# Side-chain replacements in a minibinder against a YceI family protein

A phenylalanine sat on a loop of the target, a YceI family protein from Actinomycetes, with leucines close by. A second loop and a pair of helical arginines made up much of the remaining site.

Target sequence: MPTTTPQLGRYKLDPGTSTVTFLTRHLFGLGVVRGTFPLRSGTVDVTEPATDSRMHVELDTAGFRTGNPRRDASVRAMLDVARFPVMTYQDRKLTVRDVTVEVPLAVEEITVVPGGFLALATARVDRYAFGVSAYRGLAARFLDVTVEVTCLRS

Starting minibinder, 66 residues: GKFHFKSIDEAVDAAIELLHRPLEFGDEQADEDVNDMYAEGMATLSDDDKKEFQAKLLKAYQAKFE

In silico complex, binder last:
Amino acid sequence: MPTTTPQLGRYKLDPGTSTVTFLTRHLFGLGVVRGTFPLRSGTVDVTEPATDSRMHVELDTAGFRTGNPRRDASVRAMLDVARFPVMTYQDRKLTVRDVTVEVPLAVEEITVVPGGFLALATARVDRYAFGVSAYRGLAARFLDVTVEVTCLRS
Amino acid sequence: GKFHFKSIDEAVDAAIELLHRPLEFGDEQADEDVNDMYAEGMATLSDDDKKEFQAKLLKAYQAKFE
Repeated sequence: MPTTTPQLGRYKLDPGTSTVTFLTRHLFGLGVVRGTFPLRSGTVDVTEPATDSRMHVELDTAGFRTGNPRRDASVRAMLDVARFPVMTYQDRKLTVRDVTVEVPLAVEEITVVPGGFLALATARVDRYAFGVSAYRGLAARFLDVTVEVTCLRS
Repeated sequence: GKFHFKSIDEAVDAAIELLHRPLEFGDEQADEDVNDMYAEGMATLSDDDKKEFQAKLLKAYQAKFE
């Protein structure tokens, strides 16, 4: 039976049913880019109070896709995926390449299901904060990220 | 201003050429130049010419890079 309050404890994120999608504008705002980063792994510790809950998420940077191979190659080069194949989110901080910045997640919806919960969360990421500031006409500074995760009780 | 074009089509062609350099070579100066060109156009063009420039730029960009 669904409720809005998950049981306390540790959950694993299911990469197969979880998505991290971003939306940004490009070309001086004239166009829209949608892309995805594959979830590699993740855990959530649901605690009381809920605001003390903790998470650790790893994203596969090399798996980045927007449906445009040339753009994807440029982004992978900009992110230096050969040296930094993983982005991590832990305790409200996102690490991209070798830079760690606080990026709050806004939890929009939680749906309790047998064995775990589904969560919808959003964030706004400032790429300049990570030193990823090239291509100012081609890529917007901010990315709107939507996280849809399936969390299964450990 | 700094940029002088005989037509909107010429300006679009120039912008596309400048955009090519950051995409392939990481050319920071070309990136700066295209940003300056766009800003000058938005500051000096009539509303109708702005719309024409923007529409043609997006179409040309999609044709070349997507």

The binder's first two helices met the target loop running from Y135 to L138. Helices 2 and 3 covered target H26 to L30, including that phenylalanine, F28, and the binder's last residue paired with target R71. All structures and binding effects here came from computation rather than measurement. Each step modified the incumbent, the best binder up to that point.

## Step 1: D to E at position 31

Replacing D with E at position 31, in helix 2, was predicted to strengthen binding. The glutamate kept the hydrogen bond to the backbone of target R136 and, probably through its extra methylene, also reached target Y135. Binder N35 gained a bond to the same backbone, while binder L23 and Y61 lost contact with target L138. E31 was carried forward.

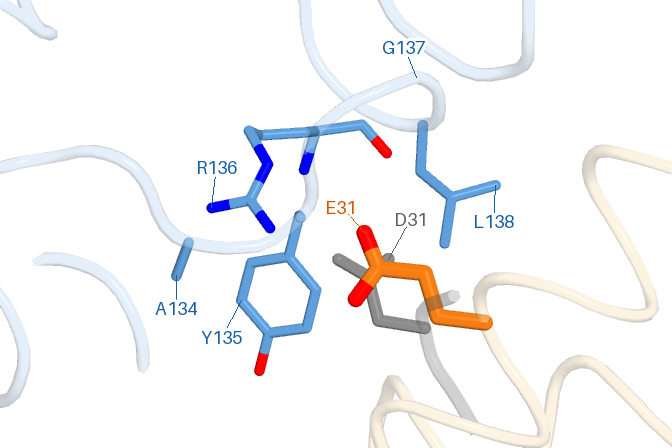
D to E at position 31 beside target Y135 and R136, with the old side chain gray, the new one orange and target residues blue. Dashes in these pictures mark polar contacts in a single prediction; the text goes by what most predictions agree on, which may be fewer bonds.

## Step 2: E to Y at position 31

Predicted affinity fell sharply with E to Y at position 31. The glutamate had rested against target Y135 and bonded to the R136 backbone, but this variant could not be placed reliably. A bulky, neutral ring may have suited that spot poorly. E31 stayed.

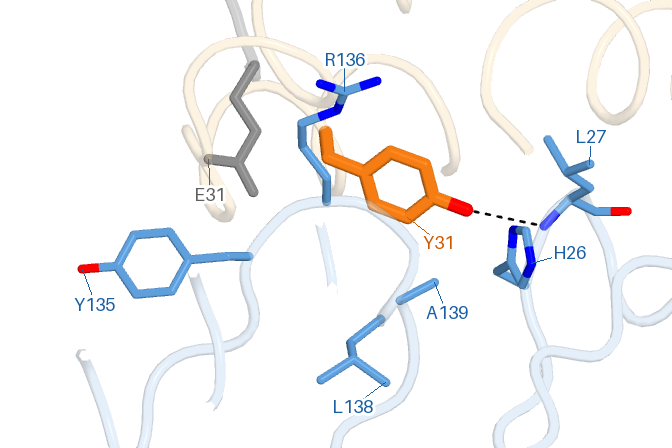
E to Y at position 31, near target Y135, R136 and L138.

## Step 3: N to L at position 35 and Y to S at position 61

With N to L at position 35 and Y to S at position 61, the design was predicted to bind far more weakly, and its placement became uncertain. Leucine could not reproduce the asparagine's hydrogen bond to the target R136 backbone, and serine lacked the helix 3 ring that had covered target H26 and L27. Either loss could have been responsible, and neither replacement was kept.

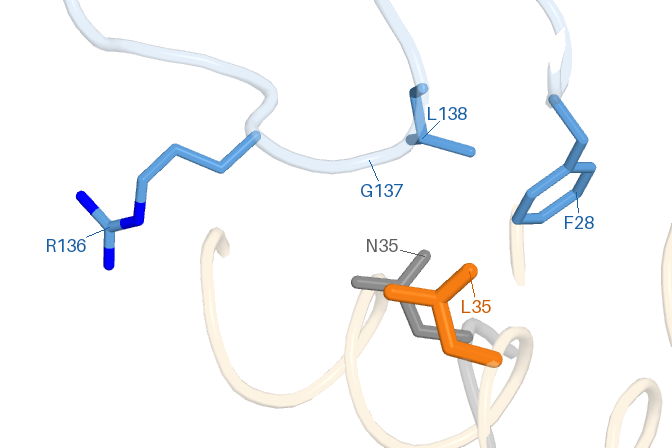
N to L at position 35, overlaid on the earlier pose beside target R136 and G137.

## Step 4: Y to M at position 38

Y to M at position 38 was predicted to weaken binding greatly. The tyrosine in helix 2 had lain against target F28, whereas the methionine variant gave no dependable complex. A flexible thioether apparently could not stand in for the phenol, so Y38 remained.

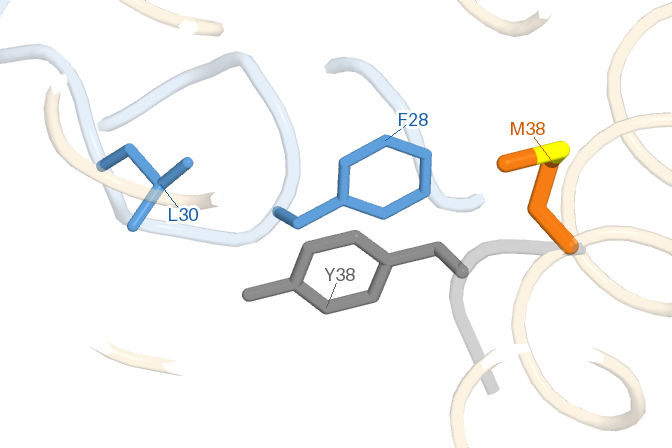
Y to M at position 38, superimposed on the earlier pose near target F28 and L30.

## Step 5: Q to E at position 29

Predicted affinity rose with Q to E at position 29, and this variant became the incumbent. Neither side chain at this helix 2 position touched the target consistently, so the contacts did not explain the gain.

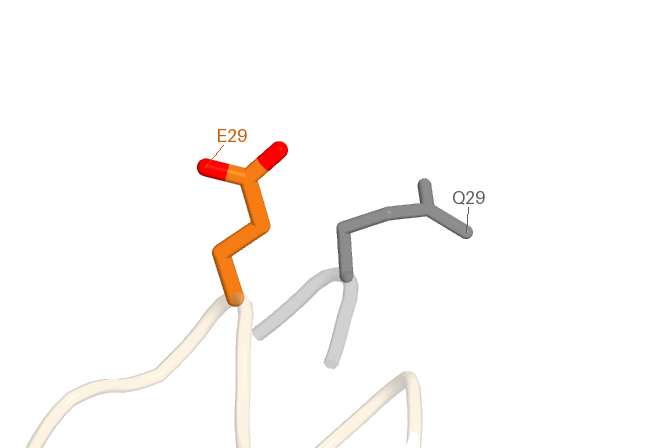
Q to E at position 29, with no target residue near enough to show.

## Step 6: L to Y at position 23

L to Y at position 23 brought a large decrease in predicted affinity and was dropped. The helix 1 leucine had no persistent target contact in the incumbent, yet the variant lacked a credible binding mode. The larger ring may have been hard to accommodate.

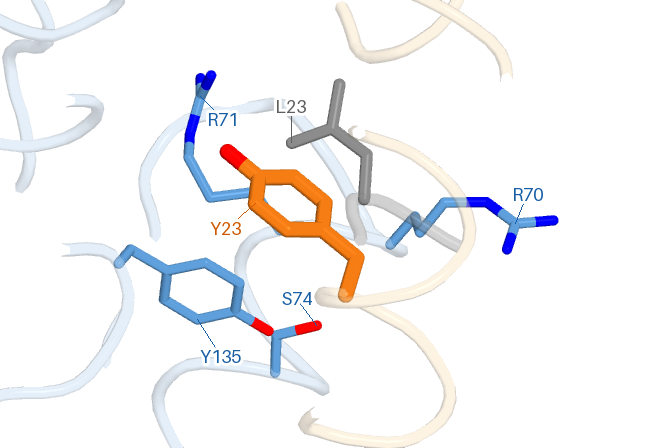
L to Y at position 23, near target R70, R71 and Y135.

## Step 7: F to G at position 25

After F to G at position 25, predicted affinity fell steeply. The phenylalanine had made no lasting target contact, but the variant's position became uncertain. Glycine removes bulk and frees the backbone, so it perhaps loosened helix 1. F25 was retained.

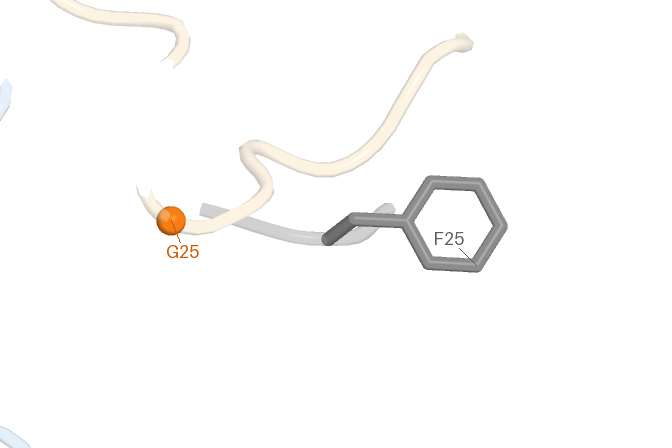
F to G at position 25, overlaid on the earlier pose, with no target residue close enough to draw.

## Step 8: V to I at position 34

V to I at position 34 was predicted to weaken binding severely. In the incumbent this helix 2 valine sat against target L138, and with isoleucine no reliable arrangement emerged. There may have been no room for another carbon, and valine stayed.

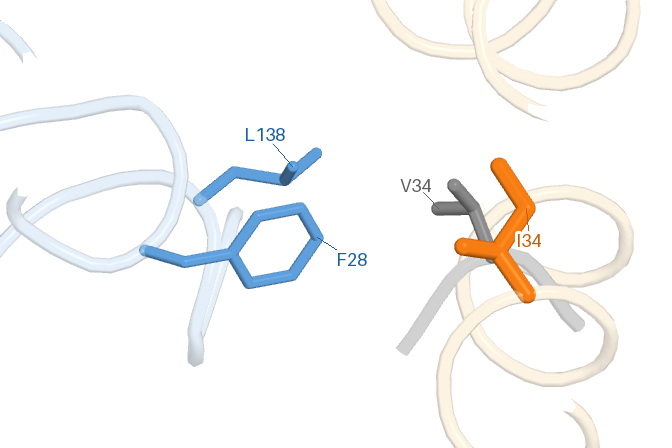
V to I at position 34, laid over the earlier pose near target F28 and L138.

## Step 9: Y to F at position 38

Y to F at position 38 sharply decreased predicted affinity and was discarded. The ring that had met target F28 was preserved, yet the binder could not be positioned with confidence. This suggested that the hydroxyl mattered, although the contacts showed no target partner for it.

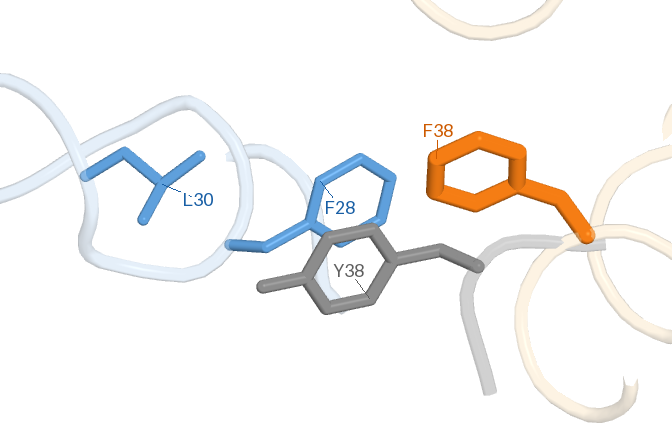
Y to F at position 38, overlaid on the earlier pose beside target F28 and L30.

## Step 10: L to V at position 58 and F to Q at position 65

Together, L to V at position 58 and F to Q at position 65 were predicted to weaken binding greatly. In helix 3, L58 had touched target L30, and the F65 backbone had hydrogen-bonded to target N68. The variant had no trustworthy placement and was rejected. Lost hydrophobic bulk at either position was a plausible cause.

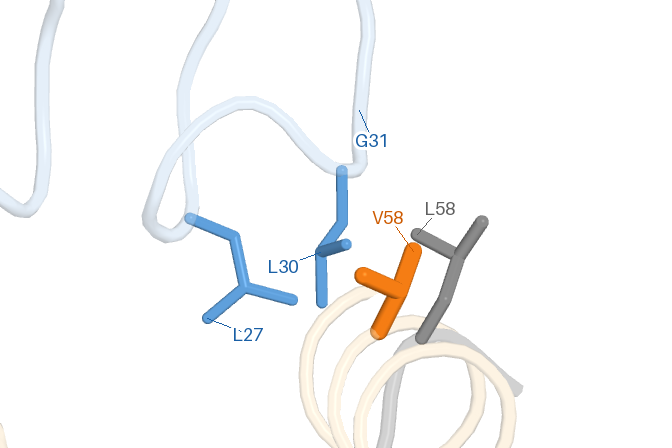
L to V at position 58, superimposed on the earlier pose near target L27 and L30.

## Step 11: H to Y at position 20 and P to V at position 22

With H to Y at position 20 and P to V at position 22, the design was predicted to bind more tightly. Position 20 made no regular target contact either way. The proline had met target L138, whereas valine met Y135, and binder L57 gained contact with target L27. Removing proline may have relaxed helix 1, but the two effects could not be separated. Both replacements were kept.

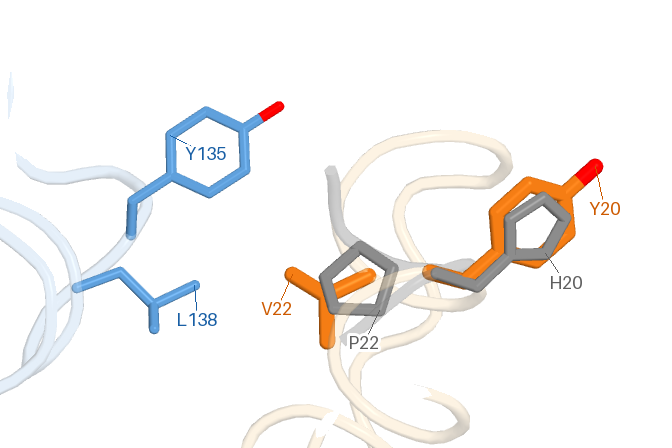
P to V at position 22 and H to Y at position 20, with target Y135 and L138.

## Step 12: L to R at position 57

Predicted affinity fell far below the incumbent's with L to R at position 57. The helix 3 leucine had nestled against target L27 and F28, and arginine yielded no convincing complex, probably because its charge suited that greasy patch poorly. Leucine remained.

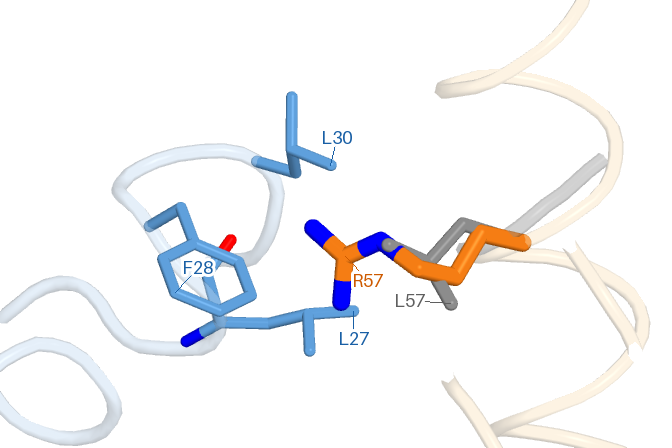
L to R at position 57, laid over the earlier pose near target L27, F28 and L30.

## Step 13: E to Q at position 31 and Y to F at position 61

E to Q at position 31 with Y to F at position 61 was predicted to weaken binding substantially. The binder shifted on the target. Position 31 traded the target R136 backbone for packing and a hydrogen bond with target R25, while position 61 moved from target H26 and L27 to F28 and G137. The lost charge, the lost hydroxyl or both may have mattered, and the incumbent stood.

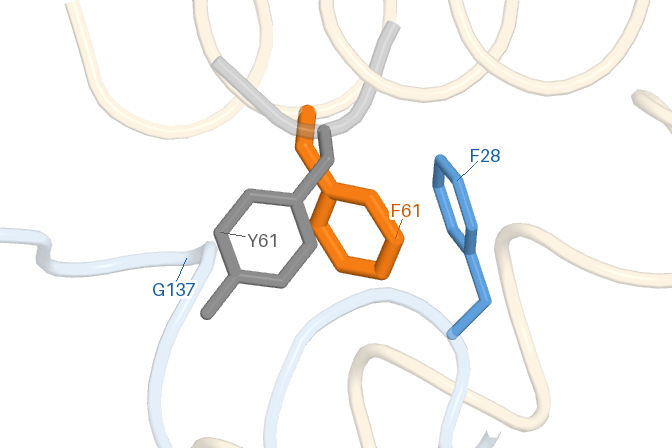
Y to F at position 61 near target F28 and G137, with the old binder overlaid on the new pose.

## Step 14: E to R at position 66

Predicted affinity decreased with E to R at position 66. The terminal glutamate's salt bridge to target R71 gave way to a glancing contact with target N68, and binder F65 lost its backbone bond to N68. A positive charge was presumably unwelcome near R71, and E66 stayed.

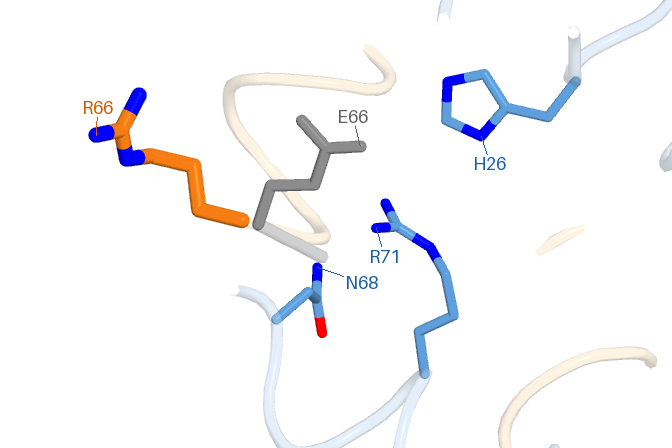
E to R at position 66, near target H26, N68 and R71.

## Step 15: Y to L at position 38

The variant with Y to L at position 38 was predicted to bind much more weakly and was set aside. No dependable arrangement replaced the tyrosine's contact with target F28. Taken with methionine and phenylalanine, this implied that hydrophobicity alone was insufficient here.

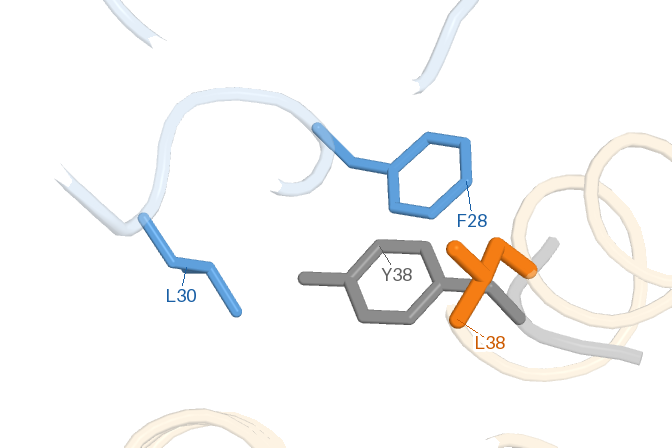
Y to L at position 38, beside target F28 and L30.

## Step 16: L to I at position 19

L to I at position 19 increased predicted affinity and entered the incumbent. Both isomers touched target L138, but binder L23 now reached target Y135, and binder N35 leaned on target R136. Branching nearer the backbone may have seated helix 1 better against this loop.

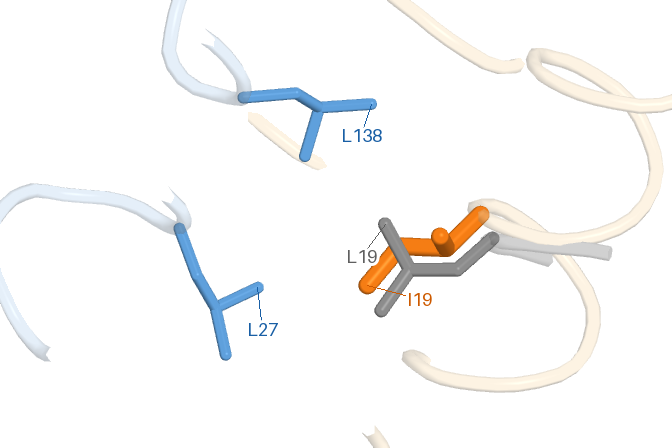
L to I at position 19, with target L27 and L138.

## Step 17: L to I at position 57 and E to Y at position 66

Predicted affinity fell with L to I at position 57 and E to Y at position 66. Where leucine had packed against target L27 and F28, isoleucine only grazed L27 and L30. Tyrosine lay against target N68 and R71 but gave up the salt bridge. Either change could have accounted for the decline, and neither was kept.

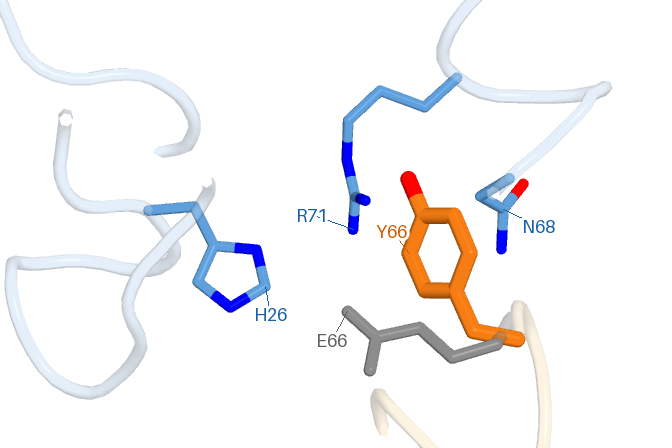
E to Y at position 66, near target H26, N68 and R71.

## Step 18: E to Y at position 31

Tried on the newer incumbent, E to Y at position 31 was again predicted to weaken binding greatly. The ring contacted target Y135, R136 and L138 and kept the R136 backbone bond, but the glutamate's bond to the Y135 backbone disappeared. Binder L23 and N35 also lost their newly gained packing, suggesting that the ring disturbed its neighbours. E31 was retained.

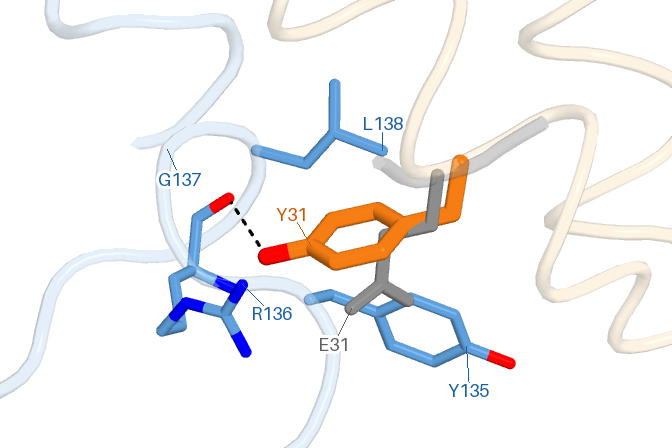
E to Y at position 31, beside target Y135, R136, G137 and L138.

## Step 19: E to V at position 24 and Y to N at position 61

Combining E to V at position 24 with Y to N at position 61 caused a large fall in predicted affinity. E24 in helix 1 had only brushed target R70, while Y61 had covered target H26 and L27. The variant could not be placed reliably and was dropped. Losing the ring was a plausible cause, though the valine may have contributed.

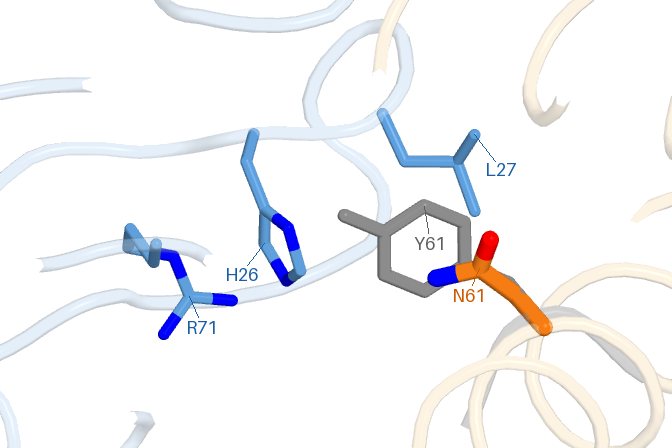
Y to N at position 61, overlaid on the earlier pose near target H26, L27 and R71.

## The final design and what the target favored

Best design overall: GKFHFKSIDEAVDAAIELIYRVLEFGDEEAEEDVNDMYAEGMATLSDDDKKEFQAKLLKAYQAKFE

It carried L to I at position 19, H to Y at position 20, P to V at position 22, Q to E at position 29 and D to E at position 31. It was predicted to bind far more tightly than the start, with a confidently modelled interface.

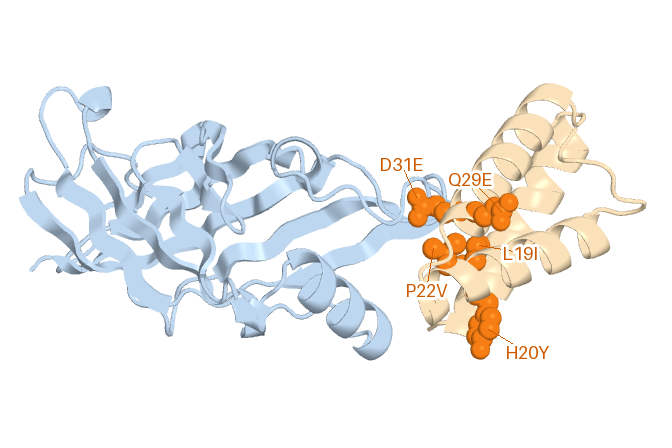
The whole final complex, with the target pale blue, the binder pale orange and side chains that differ from the start as orange spheres.

Around target H26 to L30, the predictions favored closely fitted aliphatic and aromatic side chains: binder V34, Y38 and L57 against target F28, with binder Q54, L58 and Y61 alongside. Position 38 preferred tyrosine to every alternative tried, and position 34 preferred valine to isoleucine. Support for L58 and Y61 was less direct, since they changed only in paired replacements.

Along target Y135 to L138, they favored aliphatic packing from binder I19, V22 and L23, with binder E31 and N35 hydrogen-bonding to the loop's backbone. Acidic residues complemented the target's arginines, binder E32 pairing with R136 and E66 with R71.

The predictions argued against tyrosine at binder positions 23 and 31, arginine at 57 and 66, and glycine at 25. Every favored change either refined an existing contact position or lay outside direct contact, leaving the binder residues around target F28 intact.